Client: The target is a Pseudomonas response regulator transcription factor, possibly just one domain of it: MKKNNKDLTKREHEVLQLLLQGETNKRIALMLGISDFTVREYVSSILRKKGANSRWKLFTEKLNKP

The starting binder is a nanobody, numbered sequentially along its chain: QVQLQESGGGLVQPGGSLRLSCAASGDLSGIGIMGWYRQAPGHQRELVAVKFSRDDPPYTESVKGRFTISRDNARKMVYLQMNSLKPEDTAVYYCNALRAVITPGSEEYYVYWGQGTQVTVSS

Structure prediction before any mutation:
């Protein structure tokens, strides 16, 4: 069993920032010089570390804060 | 820094339609996510729809297939089309937006809310 490391890596933070700016996985891949598949793996890792079952849940929790 | 202004609310009969608008102004850098929430008297604020600014089809799960969110980035607008309205849709509808500043050492989130627009569905 792998530990769920809750700290994001430097690359995961870069991906998260671009996700929160509304960029698509394809656009993120282009901007970072990596594959779409690699971006999807980063997104999956971010969601796991944040305890979110979807990017929509992650984002809506942040939007619902006063 | 960021100002959101809703419009388009009003009184409508059951089965009717309304289109809500949210105009964004100010420093919109880093704002990639906008949404609509609603709050009825005596209830908690609840999510209606969320929209990314790019590449997604302009889709979020509409309430029972009746609502549709869309976004016009050139005009800095987000819309909520509400069809087949029911009395239980009566609420104040709020637009909001998220700015995130993410670095390896910091995750800072700033949420901006509009003042709300009243939607009343009654005969």
């Amino acid at each position: 069993m792998k530990k769920n490391n809750k700290d994001l890596t430097k690359r995961e933070h870069e991906v998260l920032q671009l996700l929160l700016q509304g960029e698509t996985n394809k656009r993120i891949a282009l901007m970072l010089g990596i594959s779409d598949f690699t971006v999807r793996e980063y997104v999956s890792s971010i969601l796991r570390k944040k305890g979110a079952n979807s990017r929509w849940k992650l984002f809506t929790e942040k939007l619902n804060k006063p | 820094q960021v100002q959101l202004q809703e419009s388009g609310g009003g009184l409508v009969q059951p089965g009717g339609s309304l289109r809500l608008s949210c105009a964004a102004s100010g420093d919109l850098s880093g704002i990639g996510i906008m949404g609509w929430y609603r709050q009825a008297p005596g209830h908690q604020r609840e999510l209606v729809a969320v929209k990314f600014s790019r590449d997604d089809p302009p889709y979020t799960e509409s309430v029972k297939g009746r609502f549709t969110i869309s976004r016009d980035n050139a005009r800095k607008m987000v819309y909520l089309q509400m069809n087949s309205l029911k009395p239980e849709d009566t609420a104040v509808y709020y637009c909001n937006a998220l700015r995130a500043v993410i670095t390896p050492g910091s995750e800072e989130y700033y949420v901006y809310w509009g003042q709300g627009t009243q939607v009343t569905v009654s005969s």

Where does it sit?

Consultant: On a mostly helical surface. Binder CDR3 lies along target His13, Leu16, Gln17 and Leu20 and reaches Lys62. CDR1, CDR2 and framework residues cover the target's hydrophobic patch of Trp56, Phe59 and Leu63. Every effect rests on a computer's assessment of the interface, so structures and outcomes are computed, not measured.

Client: Does the CDR1 mutant G30T with G32S gain or lose affinity?

Consultant: Neither; predicted affinity is conserved. Position 30 still only grazes target Gln21. Ser32 settles against target Leu20, but binder Ile33 leaves that residue and two CDR3 contacts disappear, so the changes may cancel. The starting design stays the running best.

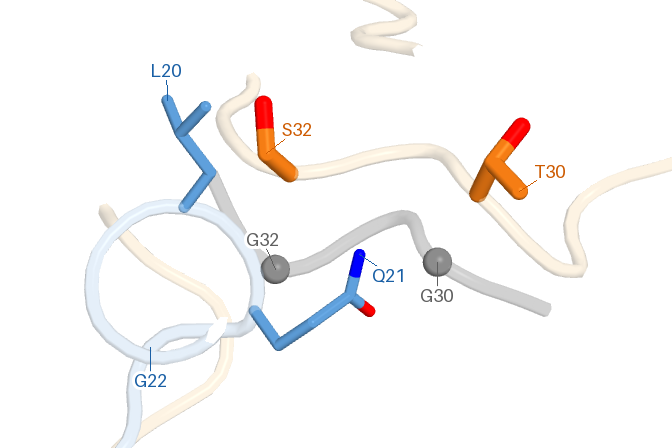
G30T and G32S near target Leu20, Gln21 and Gly22, with old side chains gray, new ones orange and target residues blue. Throughout, dashed lines are the polar contacts of just the one model drawn; a bond that most other predictions lack is treated as absent in the text.

Client: Would G32S with I102R, in CDR3, leave binding unaffected?

Consultant: No, predicted binding drops, and no reliable pose emerges. Binder Ile102 normally rests against target His13, Leu16, Gln17 and Leu20. Since G32S was tolerated earlier, the likelier cause is putting charged arginine on this partly greasy surface.

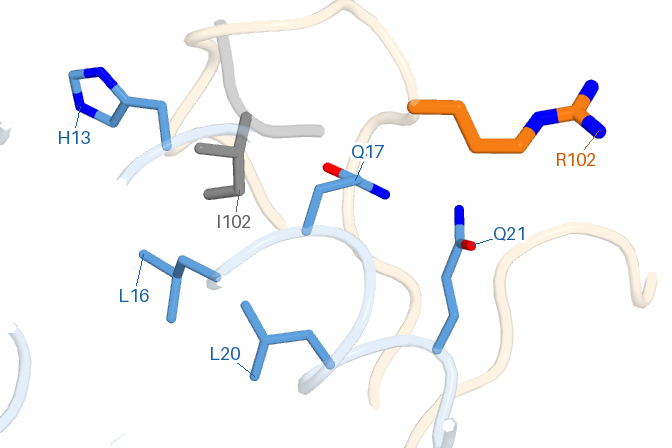
I102R overlaid on the earlier pose, near target His13, Leu16, Gln17 and Leu20.

Client: Do A100E and I102N, both in CDR3, make a better or worse binder?

Consultant: A worse one in the model, with no dependable placement. Both original residues touch target Leu20 and hydrogen-bond to Gln17 through their backbones. Polar replacements probably cover that leucine poorly.

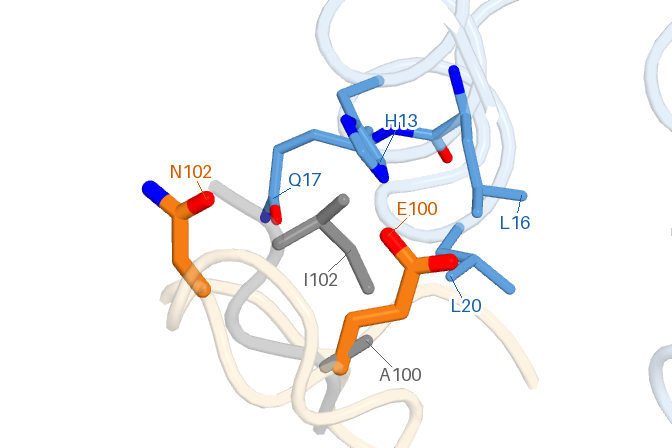
A100E and I102N overlaid on the earlier pose, near target His13, Leu16, Gln17 and Leu20.

Client: Does binding get worse or better with L98M and A100Y in CDR3?

Consultant: Worse, the prediction says, and the pose is uncertain. Binder Leu98 lies against target Lys62 and Leu63, and Ala100 against Leu20. Tyrosine may be too large for the alanine's space, though methionine could also contribute.

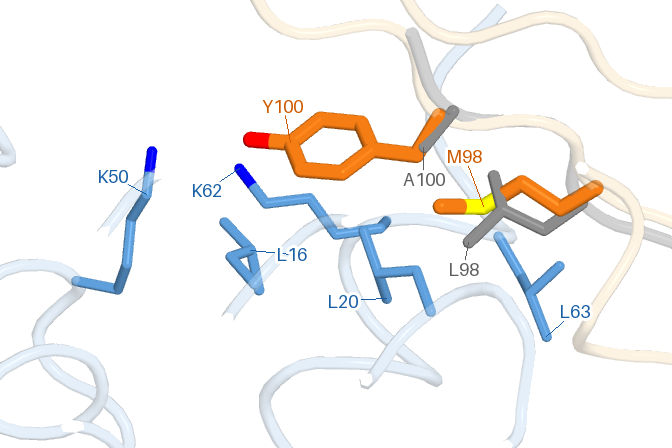
L98M and A100Y near target Leu20, Lys62 and Leu63.

Client: Would V50K with F52L, in CDR2, help or hurt?

Consultant: Hurt, as modelled, again without a trustworthy pose. Binder Val50 contacts target Trp56 and Leu63, while Phe52 meets Arg55 and Phe59. Burying lysine in that hydrophobic patch is plausibly costly.

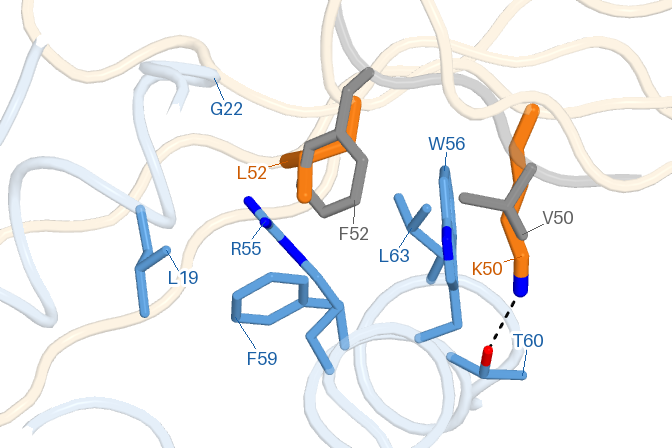
V50K and F52L near target Arg55, Trp56, Phe59 and Leu63.

Client: Does binding rise after I102T and E107D in CDR3?

Consultant: No, it is predicted to fall, with no settled pose. Binder Glu107 hydrogen-bonds to target His13 and forms a salt bridge with Lys50. Aspartate keeps the charge but may fall short, while threonine offers less hydrophobic surface than Ile102. None of these mutants displaces the starting design.

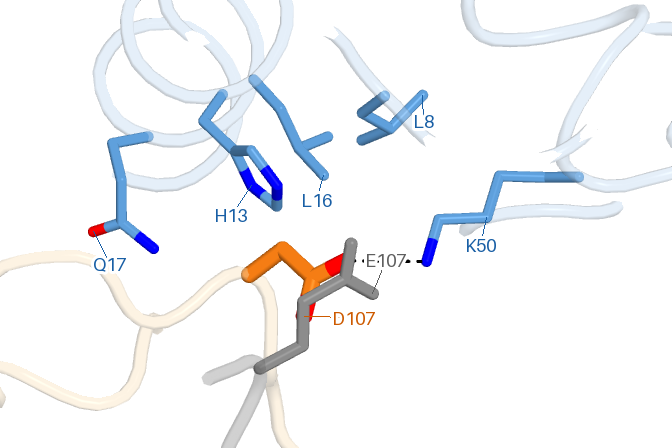
E107D near target His13 and Lys50.

Client: Does F52A in CDR2 with P104S in CDR3 gain or lose affinity?

Consultant: It gains a great deal of predicted affinity and becomes the running best. Binder Ala52 contacts target Trp56, whereas phenylalanine met Arg55 and Phe59. Pro104 only brushed the target; now the backbones of binder Ser104 and Thr103 hydrogen-bond to target His13. Binder Ser53 also bonds to target Gln21's backbone, and binder Pro57 reaches Trp56. Removing a bulky ring and a rigid proline may let both loops settle closer.

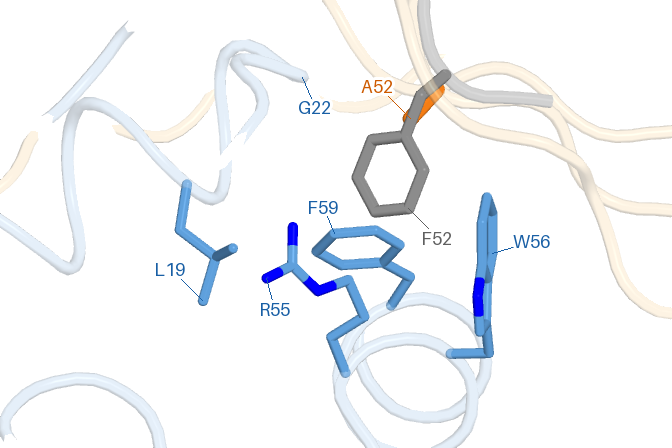
F52A near target Arg55, Trp56 and Phe59.

Client: Would I33V in CDR1 with R54Y in CDR2 leave binding unaffected?

Consultant: No, computed binding drops. Binder Ile33 spans target Leu20, Phe59 and Leu63, but the shorter valine reaches only Phe59. Tyr54 lies against target Glu23 and Thr24 and hydrogen-bonds to Arg55, yet gives up arginine's salt bridge to Glu23 and backbone bond to Gly22. Either loss could matter.

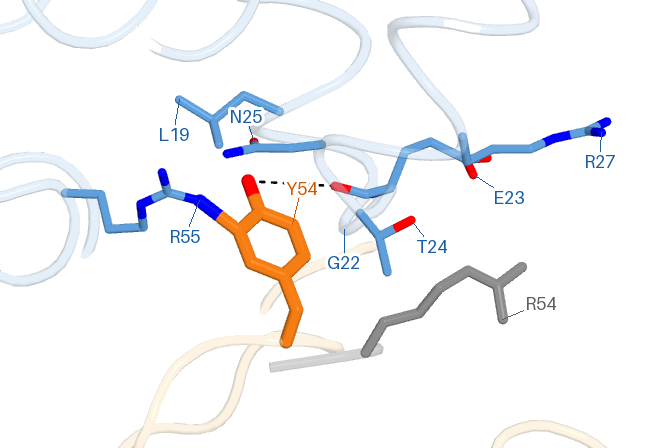
R54Y near target Gly22, Glu23, Thr24 and Arg55.

Client: Do I33M and A52F make a better or worse binder?

Consultant: A far worse one, by prediction. Methionine also keeps only target Phe59, and the restored ring meets Gly22 and Phe59 instead of Trp56. Binder Asn96 loses its bond to target Leu63's backbone. This fits a preference for a small residue at 52, though methionine may share the blame.

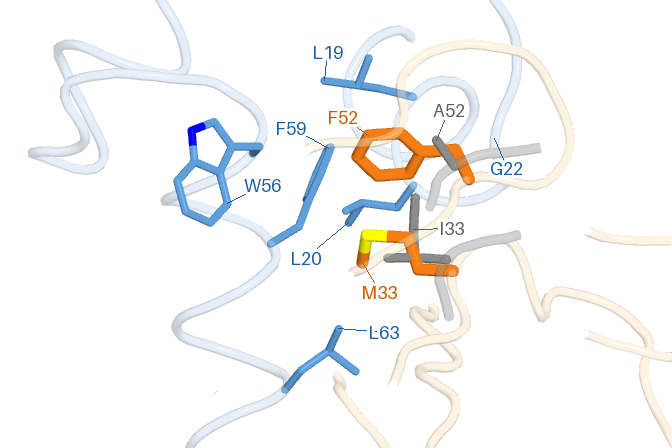
I33M and A52F near target Leu20, Gly22, Trp56, Phe59 and Leu63.

Client: Does binding get worse or better with V50T and S53E in CDR2?

Consultant: Much worse, according to the model. Binder Val50 now touches target Trp56, Thr60 and Leu63; threonine, similar in shape but polar, retains only Trp56. Glu53 loses serine's hydrogen bonds to the backbone of target Gln21 and Gly22. Both replacements thin out the interface.

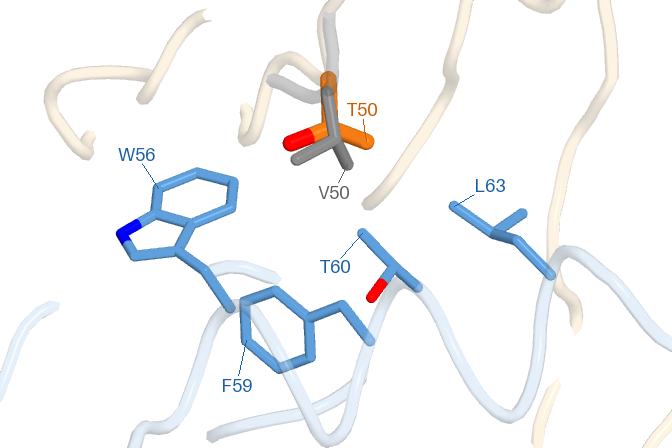
V50T near target Trp56, Thr60 and Leu63.

Client: Would D55E with P58Y, in CDR2, help or hurt?

Consultant: Help, as predicted, making this the running best. Binder Glu55 keeps aspartate's salt bridge to target Arg55 and its contact with Trp56, and the longer chain also reaches Thr24. Tyr58 rests on target Trp56 as proline did, perhaps offering a broader face. The gain comes despite binder Ser53 losing target Gln21 and binder Pro57 leaving Trp56.

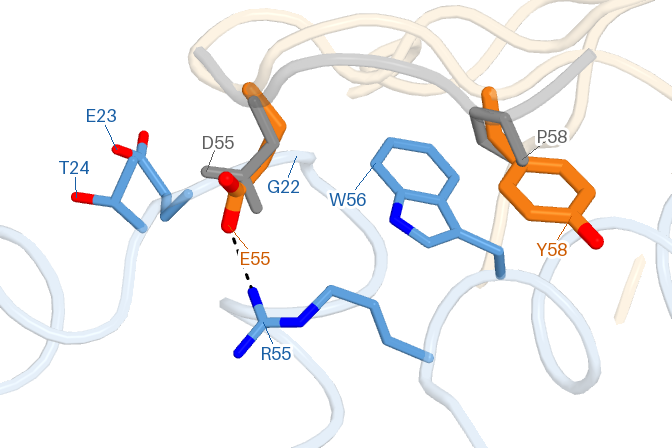
D55E and P58Y near target Thr24, Arg55 and Trp56.

Client: Does binding rise after G30D and I102F?

Consultant: No, modelled binding falls. Asp30 makes no lasting contact. Phe102 covers the same target residues as isoleucine but loses the backbone bond to Gln17. Elsewhere, binder Ile33 and Tyr37 leave target Leu63 while other contacts form, suggesting the ring shifts the whole fit.

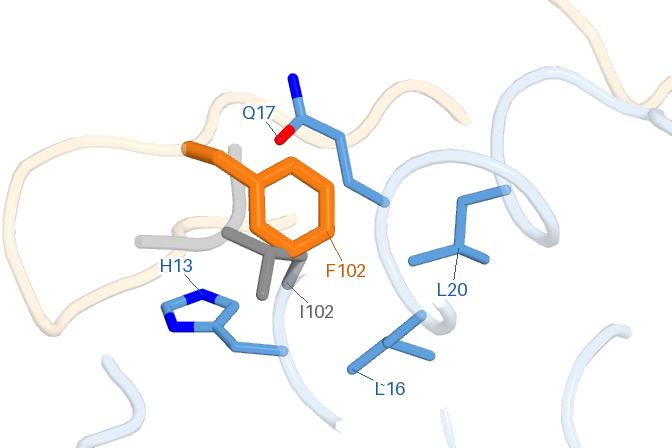
I102F near target His13, Leu16, Gln17 and Leu20.

Client: Does Y58W with S104K gain or lose affinity?

Consultant: It loses heavily in the prediction. Local contacts hardly explain why: binder Trp58 still meets target Trp56, and position 104 only skims His13 in both designs. Farther away, binder Tyr37 and Val50 lose target Thr60, and binder Arg45 loses its bond to Asn64.

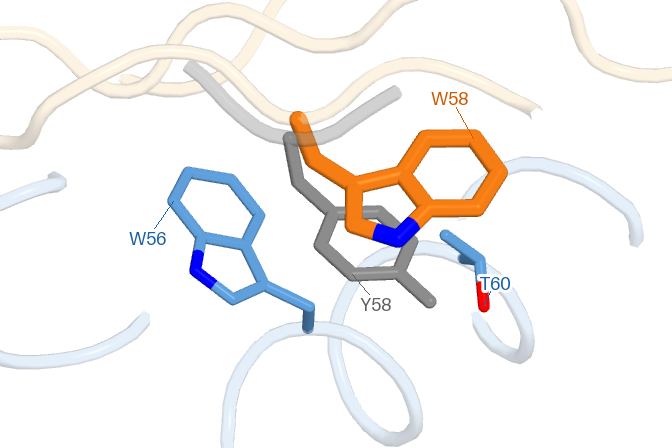
Y58W near target Trp56 and Thr60.

Client: Would D56E in CDR2 with I102L leave binding unaffected?

Consultant: No, it is expected to drop. Binder position 56 only brushes target Trp56 with either acid. Leu102 keeps target Leu16 and Gln17 but loses His13 and Leu20, suggesting that isoleucine's shape matters as well as its hydrophobicity.

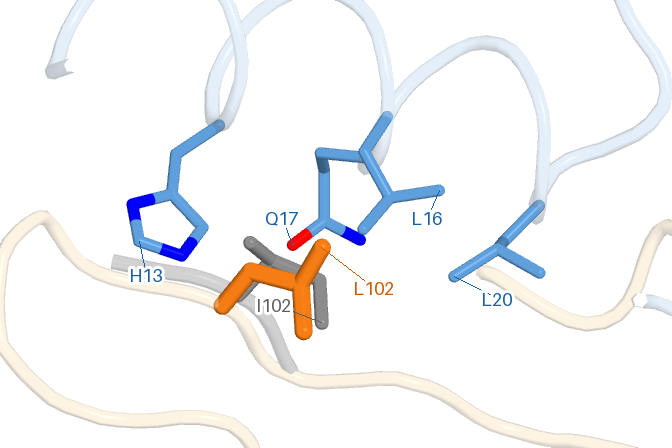
I102L near target His13, Leu16, Gln17 and Leu20.

Client: Do L98F and S104N make a better or worse binder?

Consultant: A much worse one, as computed. Phe98 adds target Leu20 to leucine's contacts, while Asn104 has no stable partner. However, binder Ile33 leaves target Leu63, and framework Tyr37 and Arg45 lose their bonds to target Thr60 and Asn64. The ring may wedge the surfaces apart.

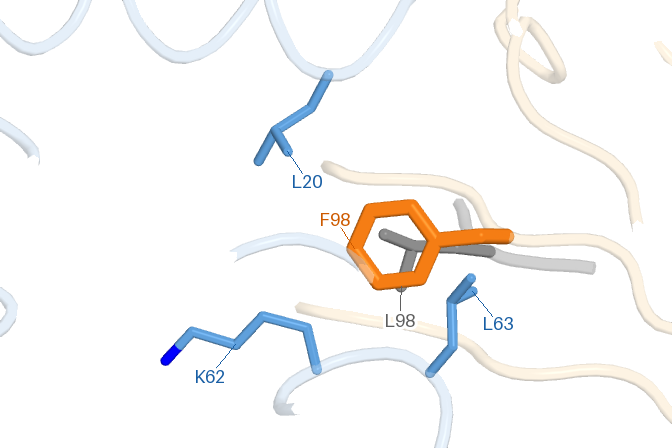
L98F near target Leu20, Lys62 and Leu63.

Client: Does binding get worse or better with V50I in CDR2 and Y109E in CDR3?

Consultant: Better, the model predicts, so both replacements carry forward. Ile50 keeps target Trp56 and Leu63 and trades Thr60 for Phe59, probably filling the patch more fully. Glu109 gives up tyrosine's contact with target Leu20 but forms salt bridges with Lys62 and Lys65. Either could drive the gain.

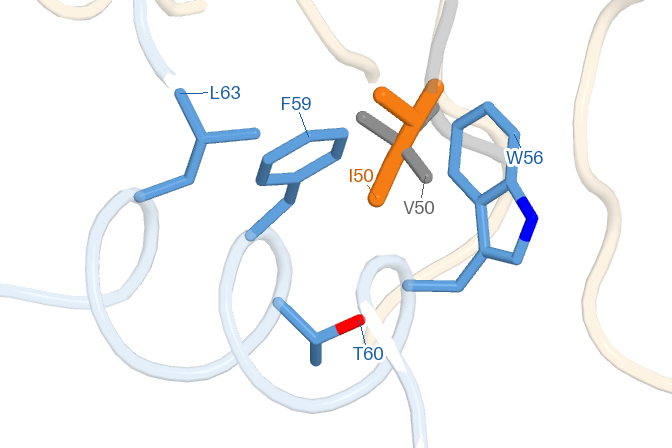
V50I near target Trp56, Phe59, Thr60 and Leu63.

Client: Which design is best overall?

Consultant: That last mutant, with a confidently modelled interface and far better predicted binding than the start. It carries V50I, F52A, D55E, P58Y, P104S and Y109E: QVQLQESGGGLVQPGGSLRLSCAASGDLSGIGIMGWYRQAPGHQRELVAIKASREDPYYTESVKGRFTISRDNARKMVYLQMNSLKPEDTAVYYCNALRAVITSGSEEEYVYWGQGTQVTVSS

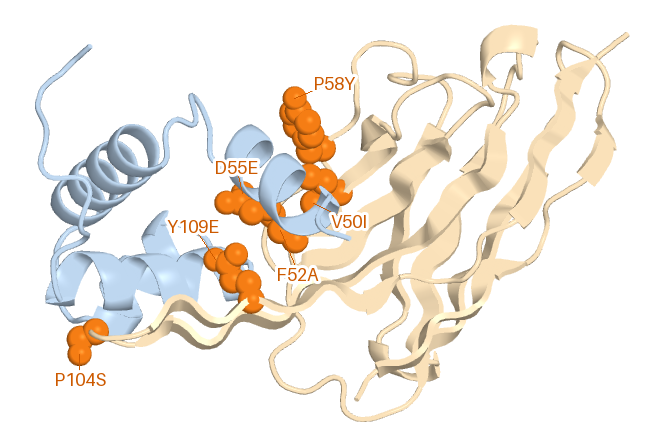
The final complex, with target pale blue, binder pale orange and side chains that differ from the start as orange spheres.

Client: What does this target want from a binder?

Consultant: The predictions favor well-fitted hydrophobic side chains in the middle. Binder Ile33 and Ile50 cover target Phe59 and Leu63, Ile50, small Ala52 and Tyr58 surround Trp56, and Ile102 fits the helix from His13 to Leu20. Leu98 and Ala100 appear best kept at their present size.

Around the edge, they favor complementary charges: binder Arg54 for target Glu23, Glu55 for Arg55, Glu107 for Lys50, and Glu109 for Lys62 and Lys65. Hydrogen bonds complete the fit, from the backbones of binder Thr103 and Ser104 to target His13, and from binder Tyr37, Arg45 and Asn96 to the target's Thr60 to Asn64 stretch.

They disfavor polar residues at binder 50 and 102, reshaping Ile33 or Ile102, rings at 52, 98 or 100, and larger side chains at 104. Because replacements always come in pairs, these single-position preferences remain inferences.